# Nanobody mutations against the PqqA binding protein

The target was the PqqA binding protein of Xanthomonas campestris pv. campestris.

Target sequence: MSTISRDSCPALRAGVRLQHDRARDQWVLLAPERVVELDDIALVVAQRYDGTQSLAQIAQTLAAEFDADASEIETDVIELTTTLHQKRLLRL

Starting nanobody, numbered sequentially along the chain: QLQLVESGGGLVQAGGSMRLSCAASGTSLIITMGWHRQAPGKQRELVAKIVFSSTKYDDSVKGRFTISRDNTKNTVYLQMNSLKVEDTAVYYCAAGSFGGRNYDYWGQGTQVTVSS

The predicted pose of the binder on its target:
Amino acid sequence: MSTISRDSCPALRAGVRLQHDRARDQWVLLAPERVVELDDIALVVAQRYDGTQSLAQIAQTLAAEFDADASEIETDVIELTTTLHQKRLLRL
Amino acid sequence: QLQLVESGGGLVQAGGSMRLSCAASGTSLIITMGWHRQAPGKQRELVAKIVFSSTKYDDSVKGRFTISRDNTKNTVYLQMNSLKVEDTAVYYCAAGSFGGRNYDYWGQGTQVTVSS
């Protein structure tokens, strides 16, 4: 399994999509074999997986938007991305 | 729409401790949560905020106050230790989808009174 690093540029794996479940008012990553619920923080990070932005770039953008420390946000982004990758929701 | 409900305030002796809680409910994104306070005759001031796991504190409370967040409950806490009479204020929970001073939602506040 590939290791996630600050230089990784992930995207959603084929057949996985970000979807709003309107009945539950809940954002999810919808995959053929599973549904993964996203909290607000996971949603904001997952919306930026476009295959072209590195995790470091995503973290820098989010830190600027929320007036927070980029290295602390980067740690959070890498941890979340590693979890989603282990669930087979991402491609690198 | 987001609703914030504070709890945990009251009267405490100087040197004592108190924990405030703020639960958020509603449909709005909640990225930034924090606490502000307003003493009589003063402007509302930031006490602590949390964005993701990143925290920031006013210098007057560093080492004494700790902010934490339970993302599964959208609840933020403020543990206040070594309280001083100068900490007496109404404490307001705040939340929003943006950083800085872009808090879109505020609670009604809870009184904290520190007696000597």

All structures and binding outcomes here were computed, and none came from measurement.

Trial 1. Mutating isoleucine 30 to valine in CDR1 ranked higher than the starting design and gave the new reference. Both residues hydrogen-bonded to target Asp40 through the backbone, so the shorter side chain cost no contact. Elsewhere, nanobody framework residue Asn74 gained a hydrogen bond to the same aspartate, which may account for the improvement.

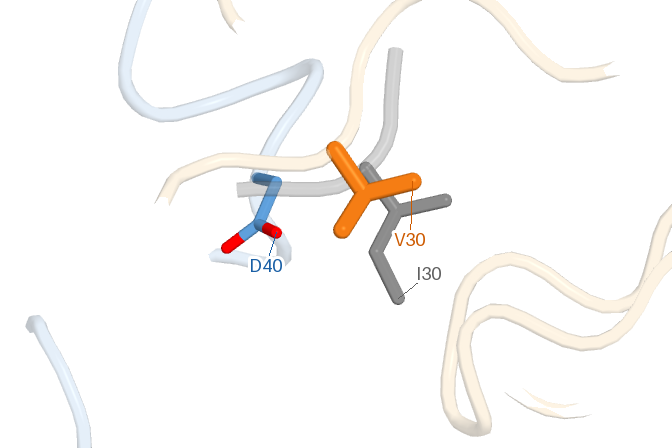
Isoleucine 30 to valine beside target Asp40, with the old side chain gray, the new one orange and the target residue blue. The close-ups each come from a single predicted structure, whose polar contacts are dashed; some don't hold up in repeat predictions, and the text doesn't count them.

Trial 2. Changing valine 51 to methionine in CDR2 was predicted to be severely damaging, and the reference stood. Valine had rested against target Phe66 and Ala68, whereas the mutant could not be placed reliably on the target. The longer methionine may not have fitted the space beside those residues.

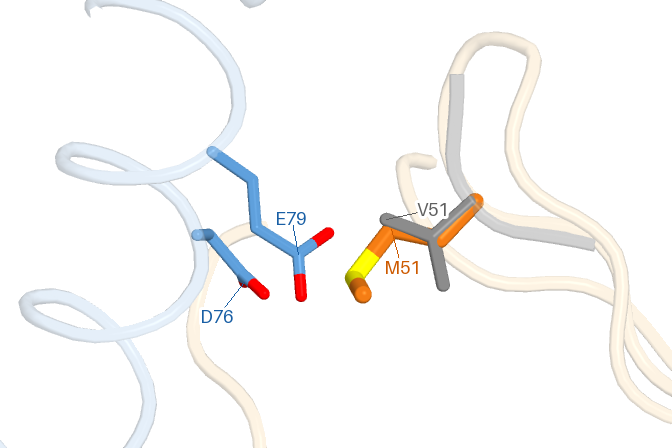
Valine 51 to methionine, with the old binder overlaid on the new pose and target Asp76 and Glu79 drawn.

Trial 3. The CDR2 mutation of lysine 56 to arginine left the ranking essentially unchanged and was not kept. Lysine had formed a salt bridge with target Asp67. Arginine preserved the positive charge but hydrogen-bonded to the backbone of target Phe66 instead, with the nanobody in a different pose. Neither arrangement had a clear predicted advantage.

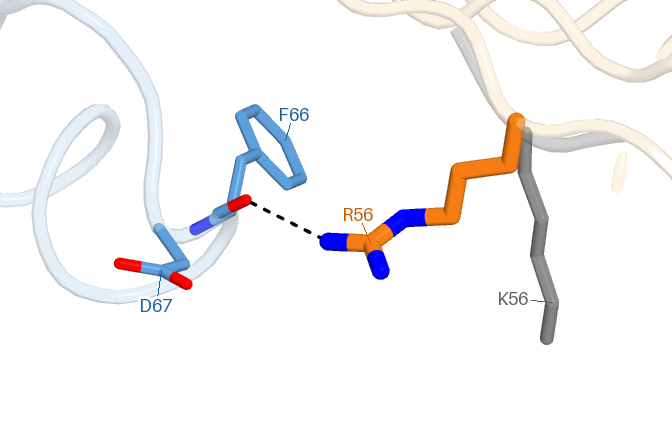
Lysine 56 to arginine near target Phe66 and Asp67, with the old binder overlaid on the new pose.

Trial 4. Serine 97 to threonine in CDR3 was predicted to be tolerated without benefit, so serine stayed. Either residue only grazed target Phe66. Nanobody Leu29 gained packing against target Val44, while nanobody Arg101 formed a salt bridge with target Glu65 and nanobody Tyr103 hydrogen-bonded to that glutamate's backbone. Nanobody Ile31 lost its packing against target Asp40, perhaps offsetting these gains.

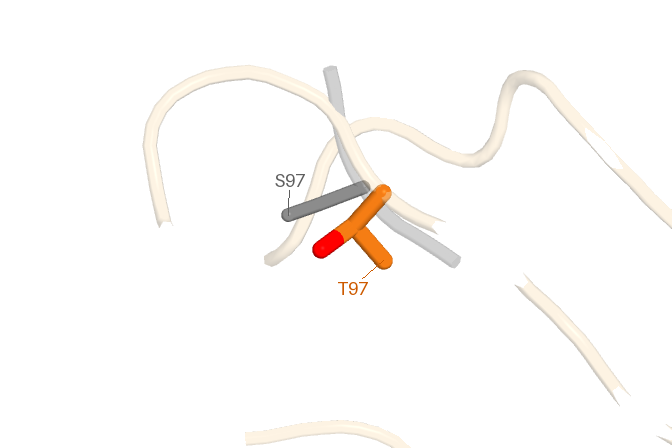
Serine 97 to threonine, with no target residue near enough to be drawn.

Trial 5. Mutating valine 51 to histidine in CDR2 was strongly disfavored by the calculation, and valine was retained. The packing against target Phe66 and Ala68 gave way to a complex too uncertain to interpret. A bulky, polar ring was plausibly a poor match for this nonpolar patch.

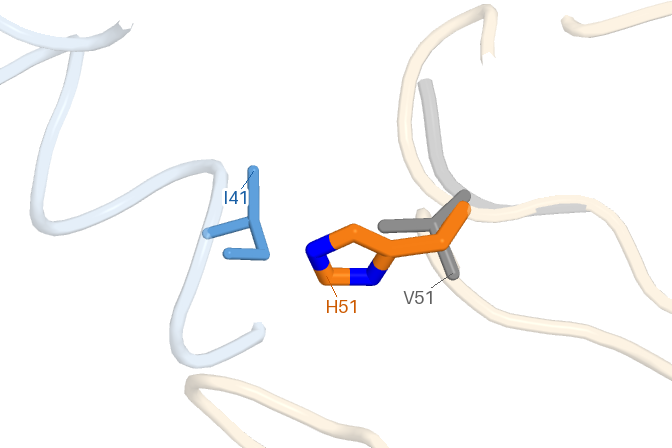
Valine 51 to histidine, with the old binder overlaid on the new pose and target Ile41 drawn.

Trial 6. Phenylalanine 52 to histidine in CDR2 ranked far lower than the reference and was discarded. The phenyl ring had sat among target Ile41, Val45, Leu62, Ile73 and Asp76, a largely hydrophobic pocket. No dependable pose emerged with histidine. Its smaller, more polar ring would probably fill the pocket less well and be costlier to remove from water.

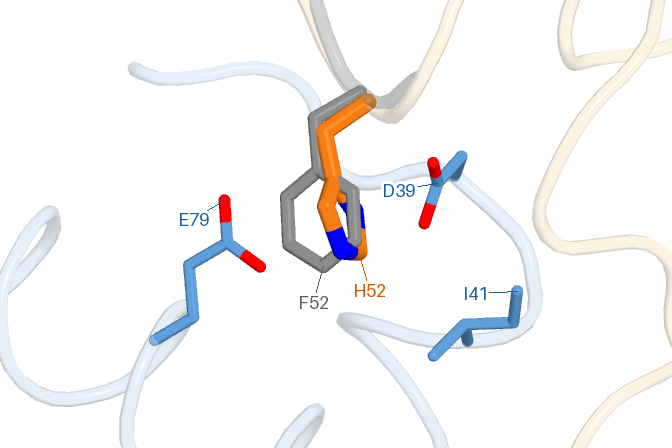
Phenylalanine 52 to histidine, with the old binder overlaid on the new pose and target Asp39, Ile41 and Glu79 drawn.

Trial 7. Changing valine 51 to isoleucine in CDR2 was predicted to be very damaging and was not carried forward. Valine's contacts with target Phe66 and Ala68 had no trustworthy counterpart, because the mutant's placement was uncertain. Isoleucine is hydrophobic and branched like valine, and only one carbon larger. Together with methionine and histidine, it suggested a tight size limit at this position, regardless of polarity.

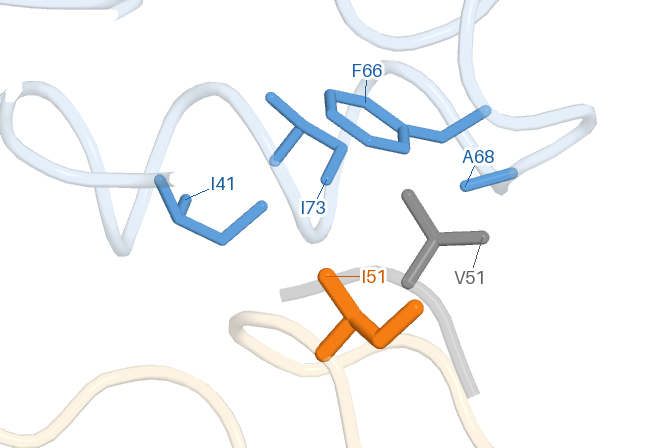
Valine 51 to isoleucine, shown with target Ile41, Phe66, Ala68 and Ile73.

Trial 8. The CDR2 mutation of lysine 49 to glycine was strongly favored by the calculation, and the mutant became the reference. Lysine had made a salt bridge with target Asp67 and hydrogen bonds to the backbone of target Phe66 and Asp67. Glycine made no consistent contact, while nanobody framework residue Asn71 gained packing against target Ile41. Removing the long, charged side chain may have let the nanobody settle more comfortably, or spared the cost of burying a charge. The contacts alone did not explain so large a gain.

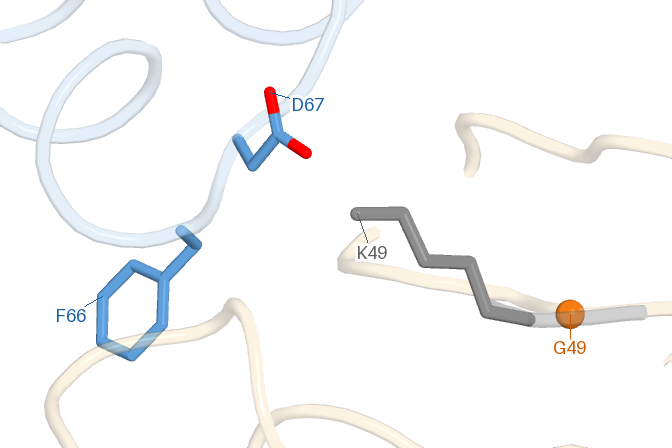
Lysine 49 to glycine, shown with target Phe66 and Asp67.

Trial 9. Phenylalanine 98 to glutamate in CDR3 ranked slightly higher and was added to the reference. Phenylalanine had brushed target Glu65 and Phe66, and glutamate kept only a marginal contact with Phe66. No new interaction accounted for the small gain, although a loosely packed aromatic ring may have had little to contribute.

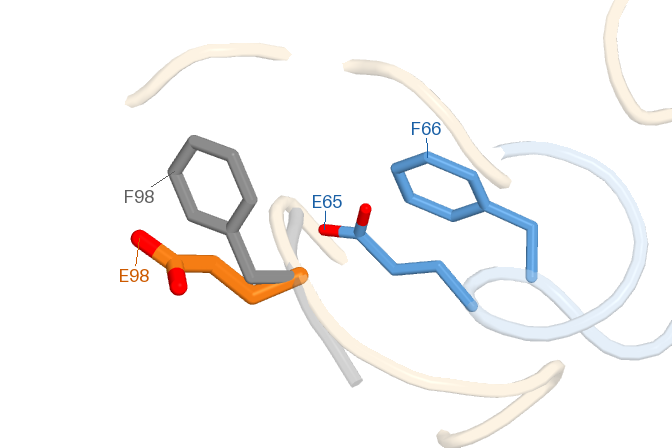
Phenylalanine 98 to glutamate beside target Glu65 and Phe66.

Trial 10. Mutating glutamate 98 to leucine in CDR3 made no appreciable difference to the ranking, so glutamate remained. Where glutamate had scarcely reached target Phe66, leucine packed against both it and target Val44. Nanobody Arg101 also gained packing against target Glu65. The similar outcomes for a charged and a hydrophobic side chain suggested that little depended on packing here.

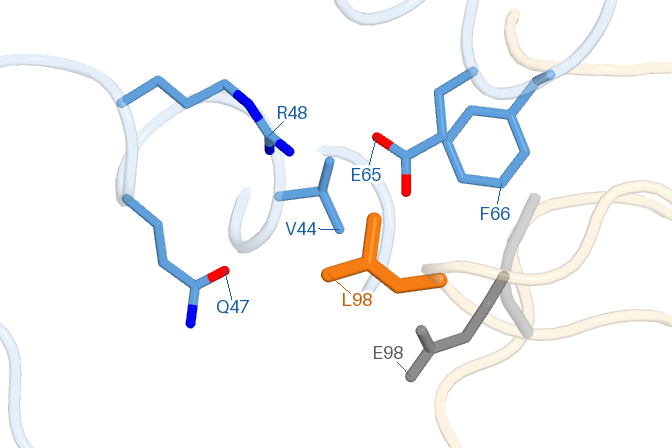
Glutamate 98 to leucine, shown with target Val44, Gln47, Arg48, Glu65 and Phe66.

Trial 11. Glycine 100 to asparagine in CDR3 was predicted to be neutral and was not adopted. Both residues formed a backbone-to-backbone hydrogen bond with target Glu65. Such a bond uses no side-chain atoms, which probably explains why the exchange was tolerated.

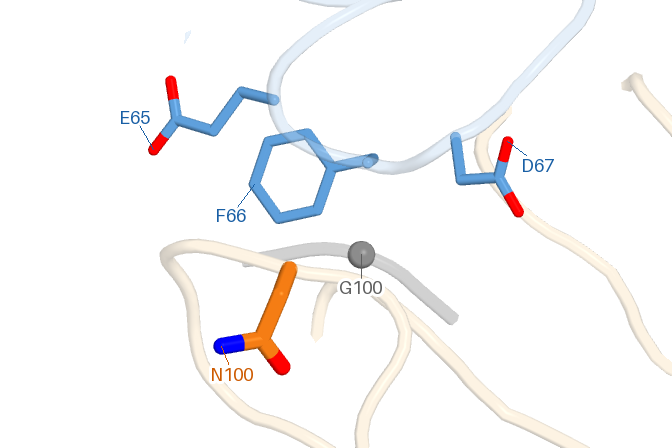
Glycine 100 to asparagine near target Glu65, Phe66 and Asp67.

Trial 12. Changing leucine 29 to asparagine in CDR1 was disfavored by the calculation, and the reference kept leucine. Leucine had lain against target Asp40 and Leu43, but asparagine retained only the Asp40 contact. The likely cost was the lost hydrophobic contact between the leucines, which a polar amide is poorly suited to replace.

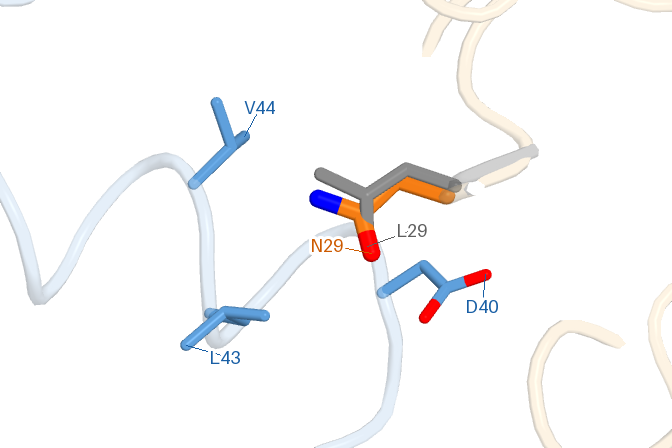
Leucine 29 to asparagine, shown with target Asp40, Leu43 and Val44.

Trial 13. The CDR3 mutation of arginine 101 to lysine ranked about level with the reference, which stayed as it was. Arginine had hydrogen-bonded to the backbone of target Asp67. Lysine bonded to the backbone of target Ala64 instead and lay along target Glu65, Phe66 and Asp67. Either long, positive side chain appeared to suit this acidic stretch, and the extra packing brought no predicted benefit.

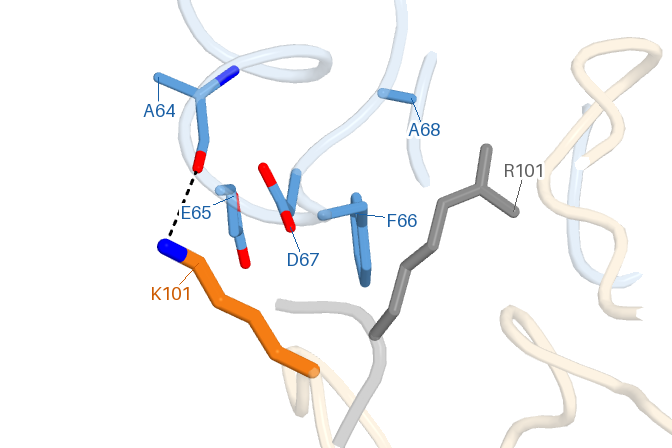
Arginine 101 to lysine beside target Ala64, Glu65, Phe66, Asp67 and Ala68.

Trial 14. Serine 54 to histidine in CDR2 ranked lower and was set aside. Serine had packed against target Glu72 and hydrogen-bonded to it. Histidine packed against target Glu72 and Asp76, with hydrogen bonds to Asp76 and the Glu72 backbone. Nanobody Leu29 and Thr32 gained packing against target Val44 and Phe66, respectively. However, nanobody Ile31 lost its packing against target Asp40, and nanobody Val51 came away from target Phe66 and Ala68. The larger ring may have shifted the interface, giving up contacts that mattered more than those it created.

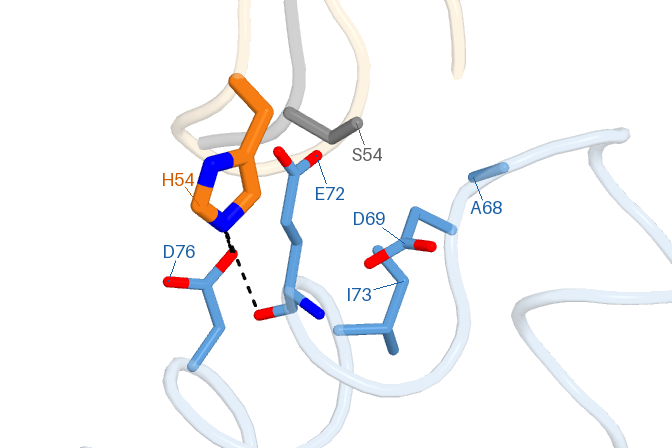
Serine 54 to histidine, shown with target Ala68, Asp69, Glu72, Ile73 and Asp76.

The best design overall was the reference from trial 9, which combined isoleucine 30 to valine, lysine 49 to glycine and phenylalanine 98 to glutamate. It ranked far higher than the starting nanobody, and its interface was predicted with confidence.

Final sequence: QLQLVESGGGLVQAGGSMRLSCAASGTSLVITMGWHRQAPGKQRELVAGIVFSSTKYDDSVKGRFTISRDNTKNTVYLQMNSLKVEDTAVYYCAAGSEGGRNYDYWGQGTQVTVSS

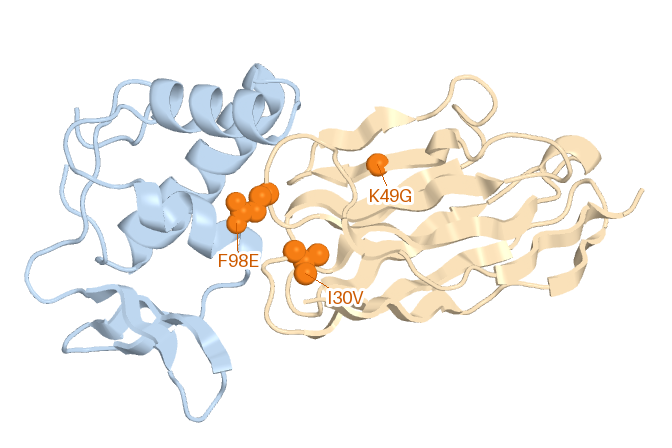
The whole final complex, with the target pale blue, the nanobody pale orange and the side chains that differ from the start as orange spheres.

The predictions favored a closely fitted hydrophobic center. Nanobody Phe52 occupied the pocket around target Ile41, Val45, Leu62 and Ile73, and the compact Val51 met target Phe66 and Ala68. In CDR1, aliphatic Leu29 reached target Leu43, while Ile31, which was never mutated, covered target Asp40, Ile41, Val44 and Phe66.

Hydrogen bonds to acidic residues surrounded this center. Target Asp40 paired with nanobody Asn74 and the Val30 backbone, and target Asp76 and Glu72 with nanobody Ser53 and Ser54, respectively. Nanobody Gly100 and Arg101 bonded to the target backbone at Glu65 and Asp67.

On the nanobody, the calculation most strongly rewarded glycine in place of lysine at position 49, even at the price of a salt bridge. It also favored valine over isoleucine at 30, and was fairly indifferent among the residues tried at 56, 97, 98, 100 and 101. It disfavored enlarging Val51, replacing the small Ser54 with histidine, and putting polar side chains in place of Leu29 or Phe52.